Mutating a minibinder against a cyanobacterial MPN domain protein

The target is an MPN domain-containing protein from Cyanophyceae, possibly just one domain of it: MIQLSPQHLQTICTHAETTYPDECCGIIVGYLTSEGKTVVEIMPTENAWNAETAADFPGEKTSLSKRRRYAIAPLVMLQAQKEARDRKLDIIGIYHSHTDHPAIPSEFDRQCAWQEYSYIIVSVHSGKAGDMRSWILDDNHQFQQELIENKI

The starting design is a 79-residue minibinder: RYRTYMFALSLGFSEGMARELTDRIFELIDKKAGGRPIKINSLIDVIEQFLDEQGSKFESESQINRFVRHLLIEMAKSQ

This is the structural model for those sequences.
Amino acid sequence: MIQLSPQHLQTICTHAETTYPDECCGIIVGYLTSEGKTVVEIMPTENAWNAETAADFPGEKTSLSKRRRYAIAPLVMLQAQKEARDRKLDIIGIYHSHTDHPAIPSEFDRQCAWQEYSYIIVSVHSGKAGDMRSWILDDNHQFQQELIENKI
Amino acid sequence: RYRTYMFALSLGFSEGMARELTDRIFELIDKKAGGRPIKINSLIDVIEQFLDEQGSKFESESQINRFVRHLLIEMAKSQ
Repeated sequence: MIQLSPQHLQTICTHAETTYPDECCGIIVGYLTSEGKTVVEIMPTENAWNAETAADFPGEKTSLSKRRRYAIAPLVMLQAQKEARDRKLDIIGIYHSHTDHPAIPSEFDRQCAWQEYSYIIVSVHSGKAGDMRSWILDDNHQFQQELIENKI
Repeated sequence: RYRTYMFALSLGFSEGMARELTDRIFELIDKKAGGRPIKINSLIDVIEQFLDEQGSKFESESQINRFVRHLLIEMAKSQ
């Protein structure tokens, strides 16, 4: 289970809608509880996907654009974790949007994923955010849907 | 291990920096003798703290991004 506020949900949806038709992405900062994860901050990031980034993934030979792929710059991840650590928090997940596609992870998403993180995907159809789901890897490196709990 | 070291050198890291960073990363990997996957936040912390200790010794953010992305991809393959 991952717990977000309405303000956190709105930040994700607004970022996804304003970035359409490109995929948006961002970092989720918070902490672990006995029941799961609690979000403290949503950090929107630039989608840094480009041809150079694609070349770093040898199994990815198609020339996909930001409409179908996202990347967060590693330096952005490093800085986010430094800032989270200073606040006694952690990066607990990543979010991104699927433009005109369901909020279901692709095989590429699974291959790039880390078991520690939650992966929130928001579907944006014709510029309007809709379905939002959270995903976490199981012990077999397969995504399982994670409950999103909305609390204030 | 050796591939990580050589890749750092090819991106312009000094021999000493490449060796020390590689040693810290593989020390973290060696602690997983119990079979648990390496935690990404632990890897990020090791890399961030190392880079912070080095200050502004790198020529570009592109150099750092390429090194870290390569490392994350390689570590994901070894899970």

The site has a hydrophobic center made of target Pro74, Leu75 and Leu78. Binder helix 3 runs past target Leu78 and the basic pair Lys82 and Arg85, and reaches target Glu116 and Tyr117. Binder helix 4 covers target Pro74 and Leu75, passes a patch containing target Glu52, Asp56 and Phe57, and ends at target Trp114.

All the structures and binding changes here come from computation, not measurement. Mutations are in the binder, and each variant is compared with its parent, the best design up to that point.

R69D replaces a helix 4 arginine that lies against target Thr53, Asp56, Phe57 and Pro74 and forms a salt bridge with Asp56. The modelled interaction gets much weaker. The binder can no longer be placed reliably, probably because aspartate is too short to cover this patch and puts a negative charge beside target Asp56.

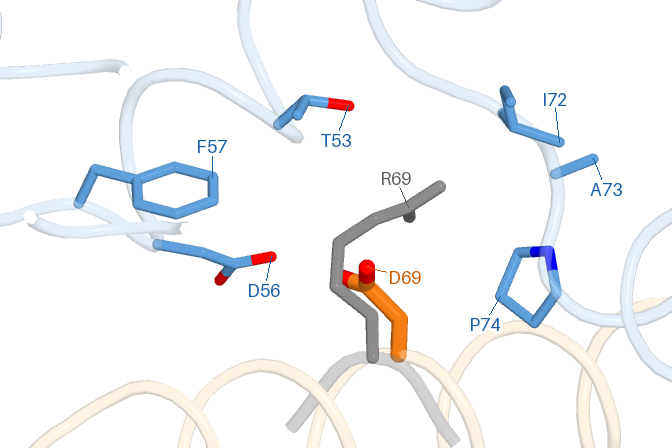
R69D near target Thr53, Asp56, Phe57 and Pro74, with the old side chain gray, the new one orange and target residues blue. These views use one predicted model apiece and draw its polar contacts as dashes; only those that persist from model to model count as bonds in the text.

I40W enlarges a helix 3 isoleucine that touches target Trp114, Glu116 and Tyr117. The variant is a poorer predicted binder. The tryptophan reaches target Met77 and hydrogen bonds to Tyr117, but binder Asn41, Asp45 and Glu48 each lose a contact. The bulky ring may gain its own contacts by unsettling the rest of the helix.

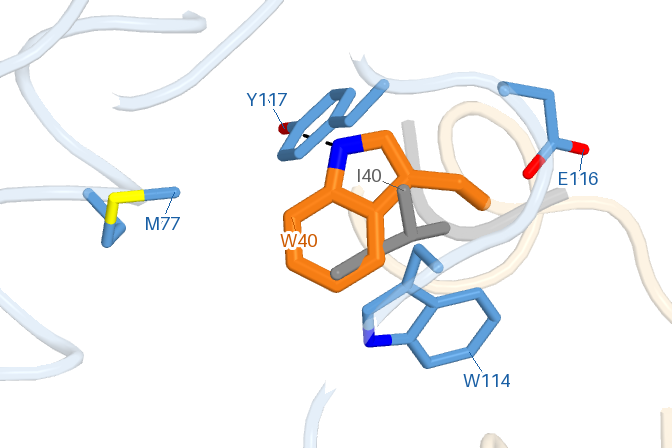
I40W with target Met77, Trp114, Glu116 and Tyr117.

E48R reverses the charge of a helix 3 glutamate that rests on target Leu78 and pairs with target Lys82 and Arg85. The calculation strongly disfavors it. No dependable binding mode emerges, and repulsion from the two basic residues is the likely cause.

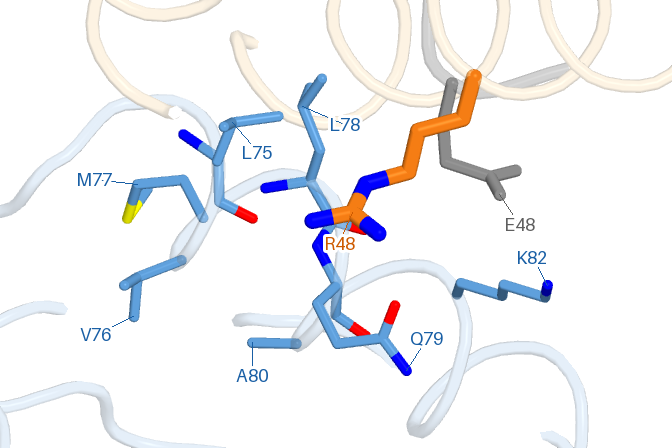
E48R overlaid on the parent's pose, near target Leu75, Leu78 and Lys82.

R66W/I73L changes two helix 4 residues: Arg66 grazes target Glu52, and Ile73 sits against target Asp56 and Phe57. Predicted binding gets weaker. The docking is too uncertain to show new contacts, so the cost could come from the lost positive charge, the altered shapes or both.

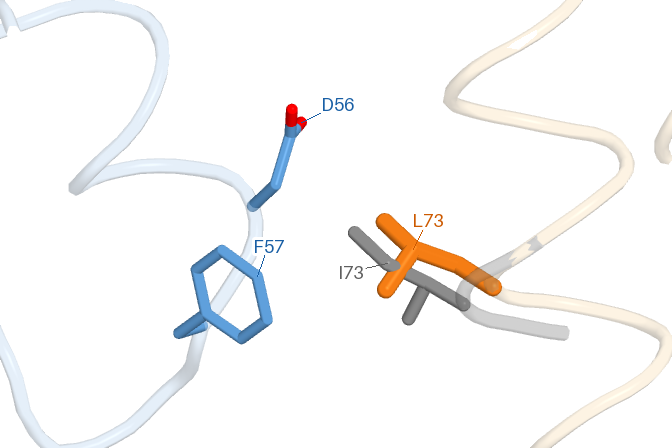
I73L beside target Asp56 and Phe57.

N65Q lengthens a helix 4 asparagine that touches target Pro74 and Leu75 and hydrogen bonds to the Leu75 backbone. The modelled interaction gets stronger, and this variant becomes the parent. Glutamine keeps the same partners, while contacts shift elsewhere. Binder Ser62 gains a hydrogen bond to target Glu52, binder Arg66 a salt bridge to target Asp56, and binder Leu43 a contact with target Trp114. Some helix 3 contacts go, including the salt bridge from binder Asp52 to target Lys82. The extra methylene may let helix 4 settle differently while the amide keeps its hydrogen bond.

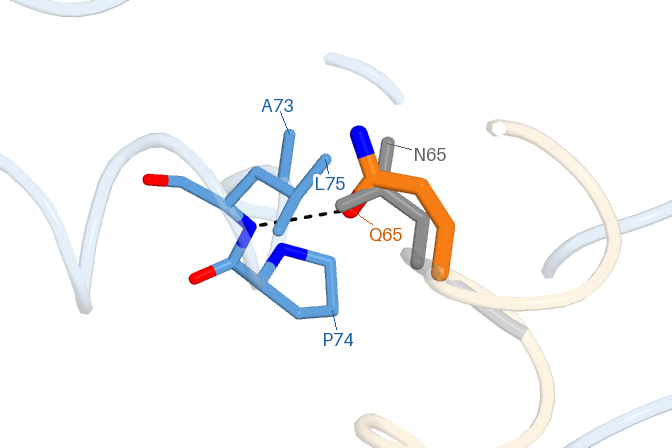
N65Q with target Ala73, Pro74 and Leu75.

R66H replaces an arginine that now forms salt bridges with target Glu52 and Asp56. The result is a much poorer predicted binder. Its position on the target is unresolved, but histidine, shorter and mostly neutral, is unlikely to serve both carboxylates.

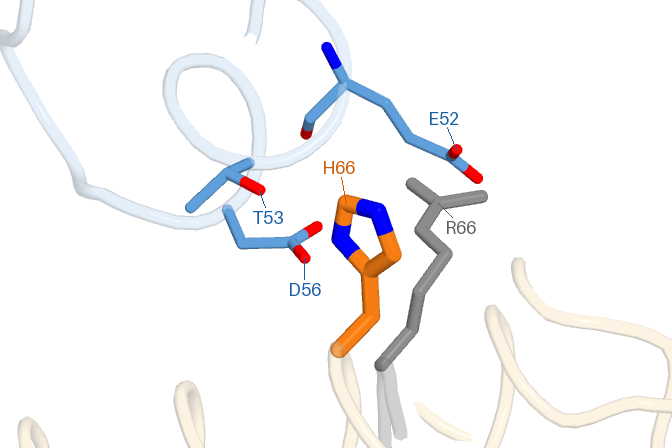
R66H overlaid on the parent's pose, with target Glu52, Thr53 and Asp56.

K39T/R69I alters binder Lys39, a loop residue touching target Glu116, and binder Arg69, which still covers target Thr53, Asp56, Phe57 and Pro74. The pair is strongly disfavored by the calculation, and no trustworthy complex results. Losing the arginine's reach and charge is a plausible cause, though K39T may contribute.

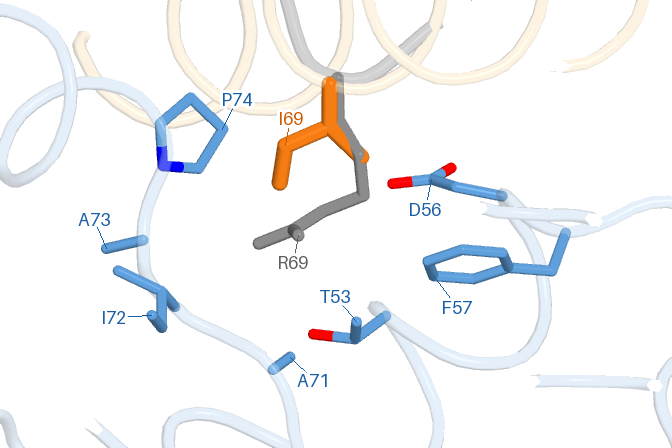
R69I overlaid on the parent's pose, near target Thr53, Asp56, Phe57 and Pro74.

S62N swaps the helix 4 serine that hydrogen bonds to target Glu52. Predicted binding is essentially unchanged, so the parent stays. Asparagine bonds to the same glutamate, which suggests that either donor will do.

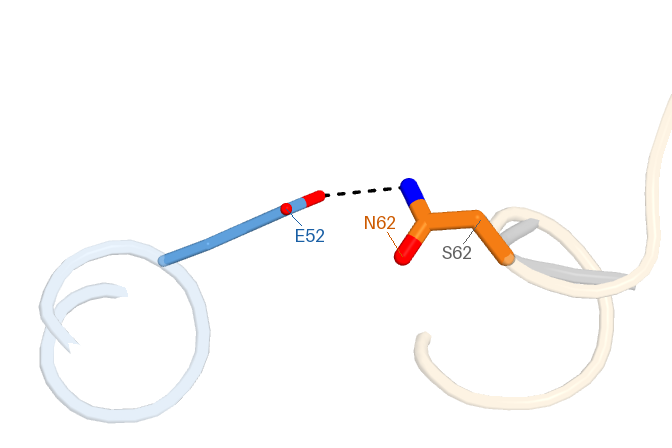
S62N next to target Glu52.

R66E/L72H changes the binder arginine paired with target Glu52 and Asp56, plus a helix 4 leucine that only brushes target Pro74 and Trp114. The modelled interaction gets far weaker, with no well-defined arrangement of the chains. Glutamate would be expected to repel the acidic patch, although its effect cannot be separated from that of the more polar residue at binder position 72.

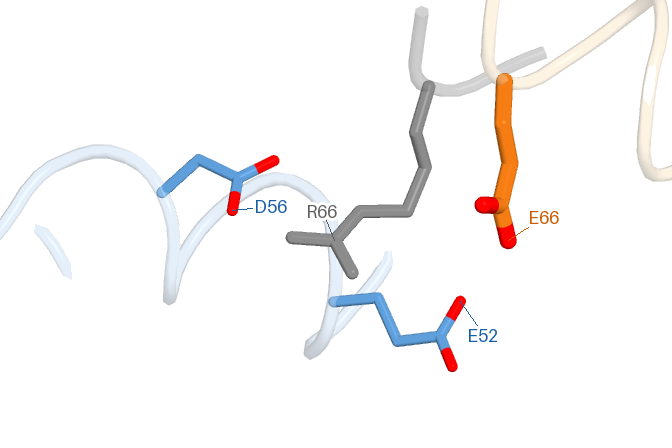
R66E with target Glu52 and Asp56.

Q65F/Q79V replaces binder Gln65, which contacts target Pro74 and bonds to the Leu75 backbone, and the terminal Gln79, which leans on target Trp114. This is a much poorer predicted binder. Phenylalanine still touches target Pro74 and Leu75 but cannot make the hydrogen bond, and valine finds no lasting contact. Either loss could matter.

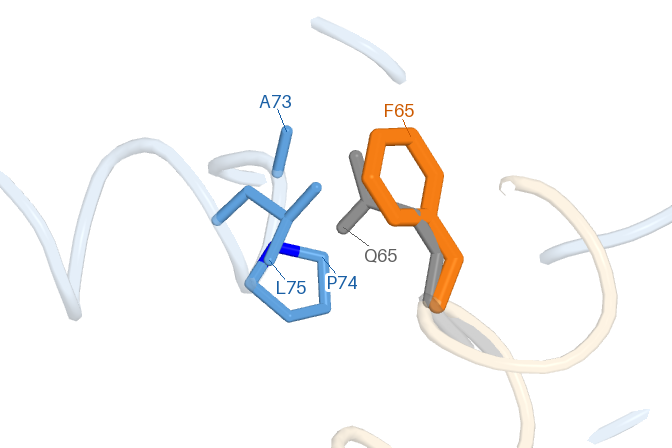
Q65F beside target Ala73, Pro74 and Leu75.

A76V adds bulk to a helix 4 alanine in contact with target Trp114. The calculation rates it about level with the parent, and it is not kept. Valine touches the same ring, while binder Ser62 loses its bond to target Glu52. There seems to be room for the larger side chain, but no net benefit.

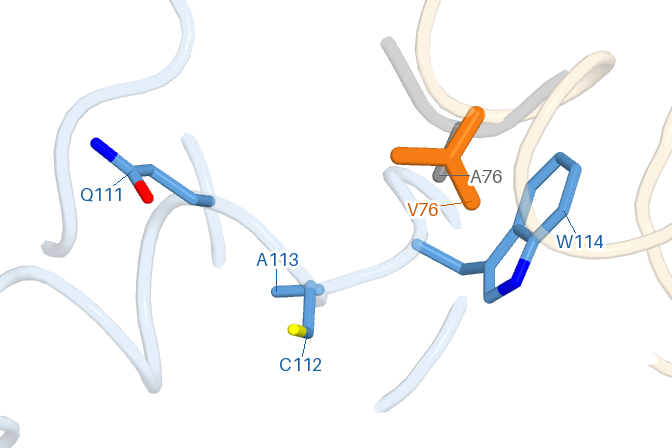
A76V near target Gln111, Cys112, Ala113 and Trp114.

I40W/R69Y puts aromatic rings in place of binder Ile40, next to target Trp114, Glu116 and Tyr117, and binder Arg69, over the patch around target Asp56. Predicted binding becomes much weaker, and the binder's placement is uncertain. I40W alone is already unfavorable in the starting design, and removing the arginine's charge probably adds to the cost.

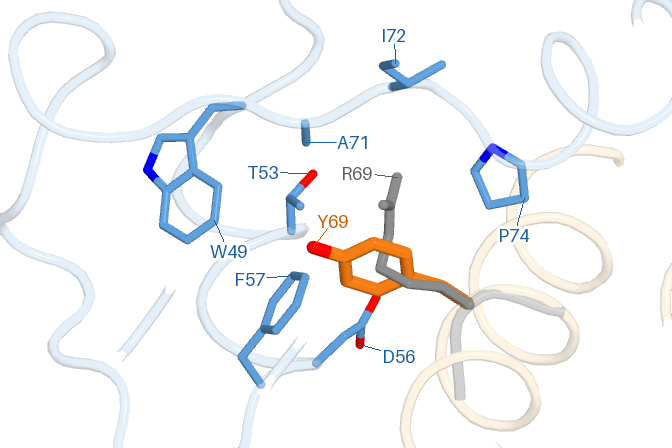
R69Y overlaid on the parent's pose, near target Thr53, Asp56, Phe57 and Pro74.

I40V trims one carbon from that same isoleucine against target Trp114, Glu116 and Tyr117. The calculation disfavors it heavily. Valine retains target Trp114 and Tyr117 but not Glu116. Binder Leu43 and Ala76 leave target Trp114 as binder Leu72 meets it, and binder Gln65 leaves target Pro74. Since valine and tryptophan both fare worse, the position appears to need a close fit in size and shape.

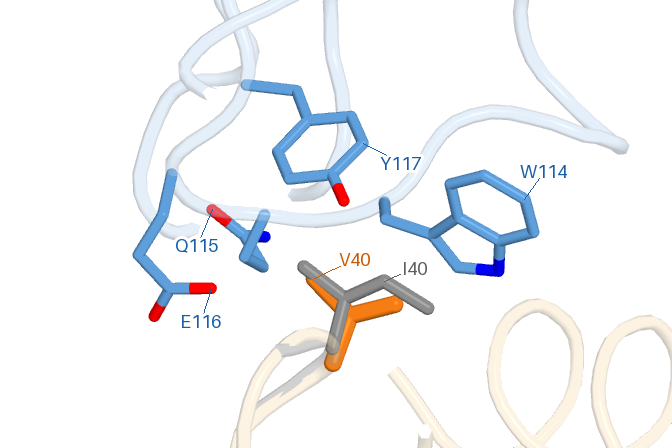
I40V with target Trp114, Gln115, Glu116 and Tyr117.

D45N/L51K acts on helix 3, where Asp45 forms a salt bridge with target Arg85 and Leu51 lightly contacts target Leu75 and Leu78. The modelled interaction gets weaker. The asparagine hydrogen bonds to target Gln81 and Arg85, and the lysine touches target Leu75. Other contacts are traded: binder Asp52 regains target Lys82, for example, while binder Ser62 loses target Glu52. Neutral hydrogen bonds may not replace the ion pair, or the lysine's charge may suit the leucines poorly.

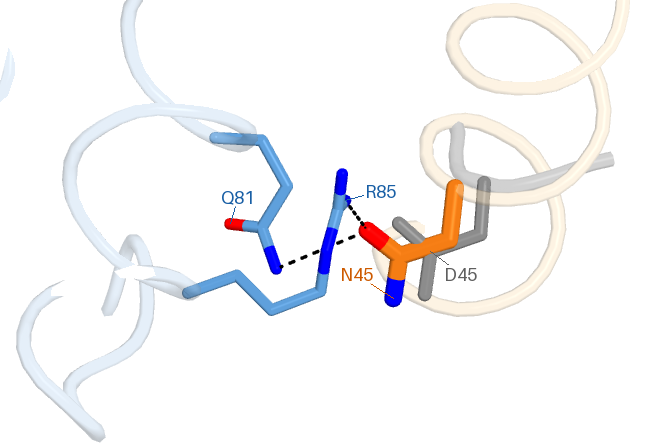
D45N with target Gln81 and Arg85.

Q65V/Q79M exchanges the binder glutamine bonded to the target Leu75 backbone and the one resting on target Trp114. The variant is a poorer predicted binder. Valine keeps contact with target Pro74 and Leu75 without the hydrogen bond, methionine has no stable partner, and binder Ser62 and Arg66 both let go of target Glu52. The loss of polar contacts along helix 4 is a likely reason.

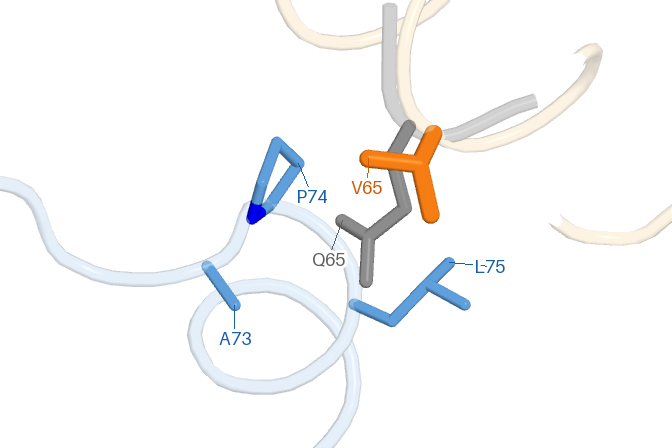
Q65V near target Ala73, Pro74 and Leu75.

Q65A/Q79M changes the same glutamines, at target Leu75 and Trp114, this time with alanine at position 65. The modelled interaction is far weaker than the parent's, and the complex has no reliable geometry. Because the previous variant shares Q79M, the steeper drop points to alanine, presumably too small to cover target Pro74 and Leu75 as valine does.

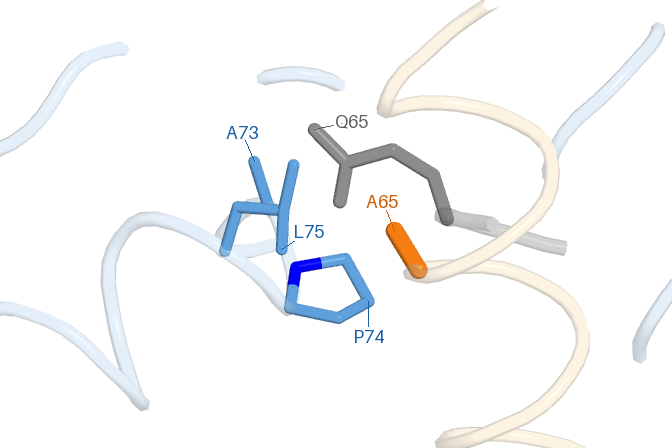
Q65A overlaid on the parent's pose, with target Ala73, Pro74 and Leu75.

S62Q/M75Q replaces the helix 4 serine bonded to target Glu52 and a methionine lying against target Trp114. The calculation favors it, and it becomes the parent. Binder Gln62 keeps the hydrogen bond, while Gln75 hardly reaches the tryptophan. Binder Leu72 now lies against target Trp114 and hydrogen bonds to it through its own backbone, and binder Val68 reaches target Leu78. Binder Leu43, Gln65 and Arg66 lose packing against target Trp114, Pro74 and Glu52, respectively. Removing the methionine may let the helix seat better on the tryptophan, but neither mutation is tested alone.

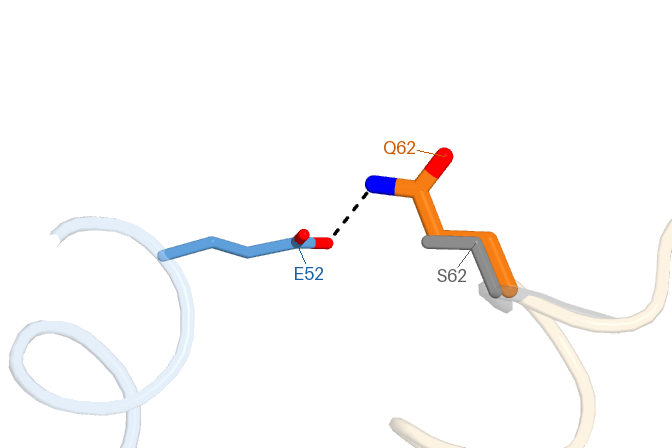
S62Q next to target Glu52.

R69D, made in this new parent, removes an arginine that contacts target Phe57 and Pro74 and pairs with target Asp56. Predicted binding is much weaker, and no convincing placement is found. As in the starting design, a short acid facing another acid is the probable problem.

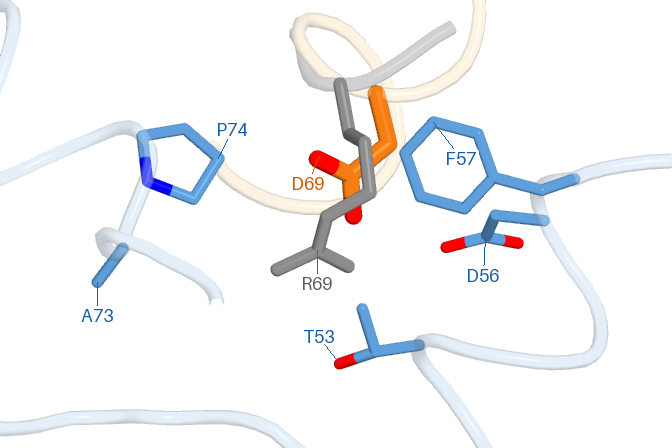
R69D with target Thr53, Asp56, Phe57, Ala73 and Pro74.

The best design overall carries S62Q/N65Q/M75Q and is a much better predicted binder than the start: RYRTYMFALSLGFSEGMARELTDRIFELIDKKAGGRPIKINSLIDVIEQFLDEQGSKFESEQQIQRFVRHLLIEQAKSQ

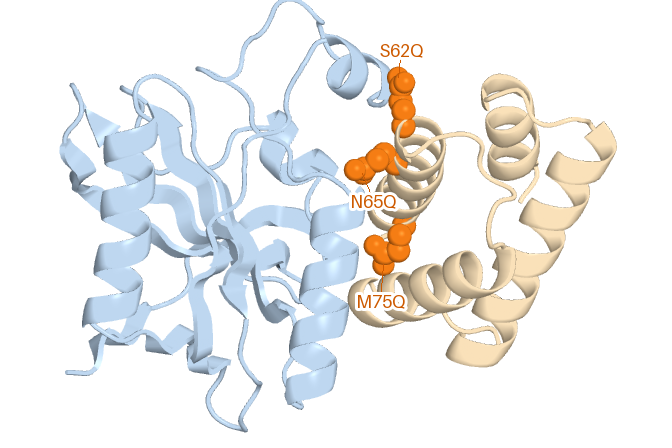
The final complex, with the target pale blue, the binder pale orange and the side chains that differ from the start as orange spheres.

The predictions favor a binder that covers the target's hydrophobic center and matches the charges on either side. Aliphatic side chains at binder positions 44, 47, 64 and 68 cover target Pro74, Leu75 and Leu78, though none is varied here. Facing the target's acidic patch, the calculation prefers arginine at binder positions 66 and 69 to every replacement tried. Facing target Lys82 and Arg85, it prefers glutamate to arginine at binder position 48 and, less certainly, an acid at 45.

At binder position 65, the favored residue is glutamine, which combines reach with a hydrogen bond to the target backbone. Position 62 accepts several neutral hydrogen bond donors toward target Glu52. Around target Trp114, the best model has binder Ile40, Leu72 and Gln79 in contact, while position 75 need not be hydrophobic and 76 tolerates alanine or valine. The predictions argue against placing like charges opposite either charged patch, growing or shrinking binder Ile40, and trading the binder's glutamines at 65 and 79 together for nonpolar side chains.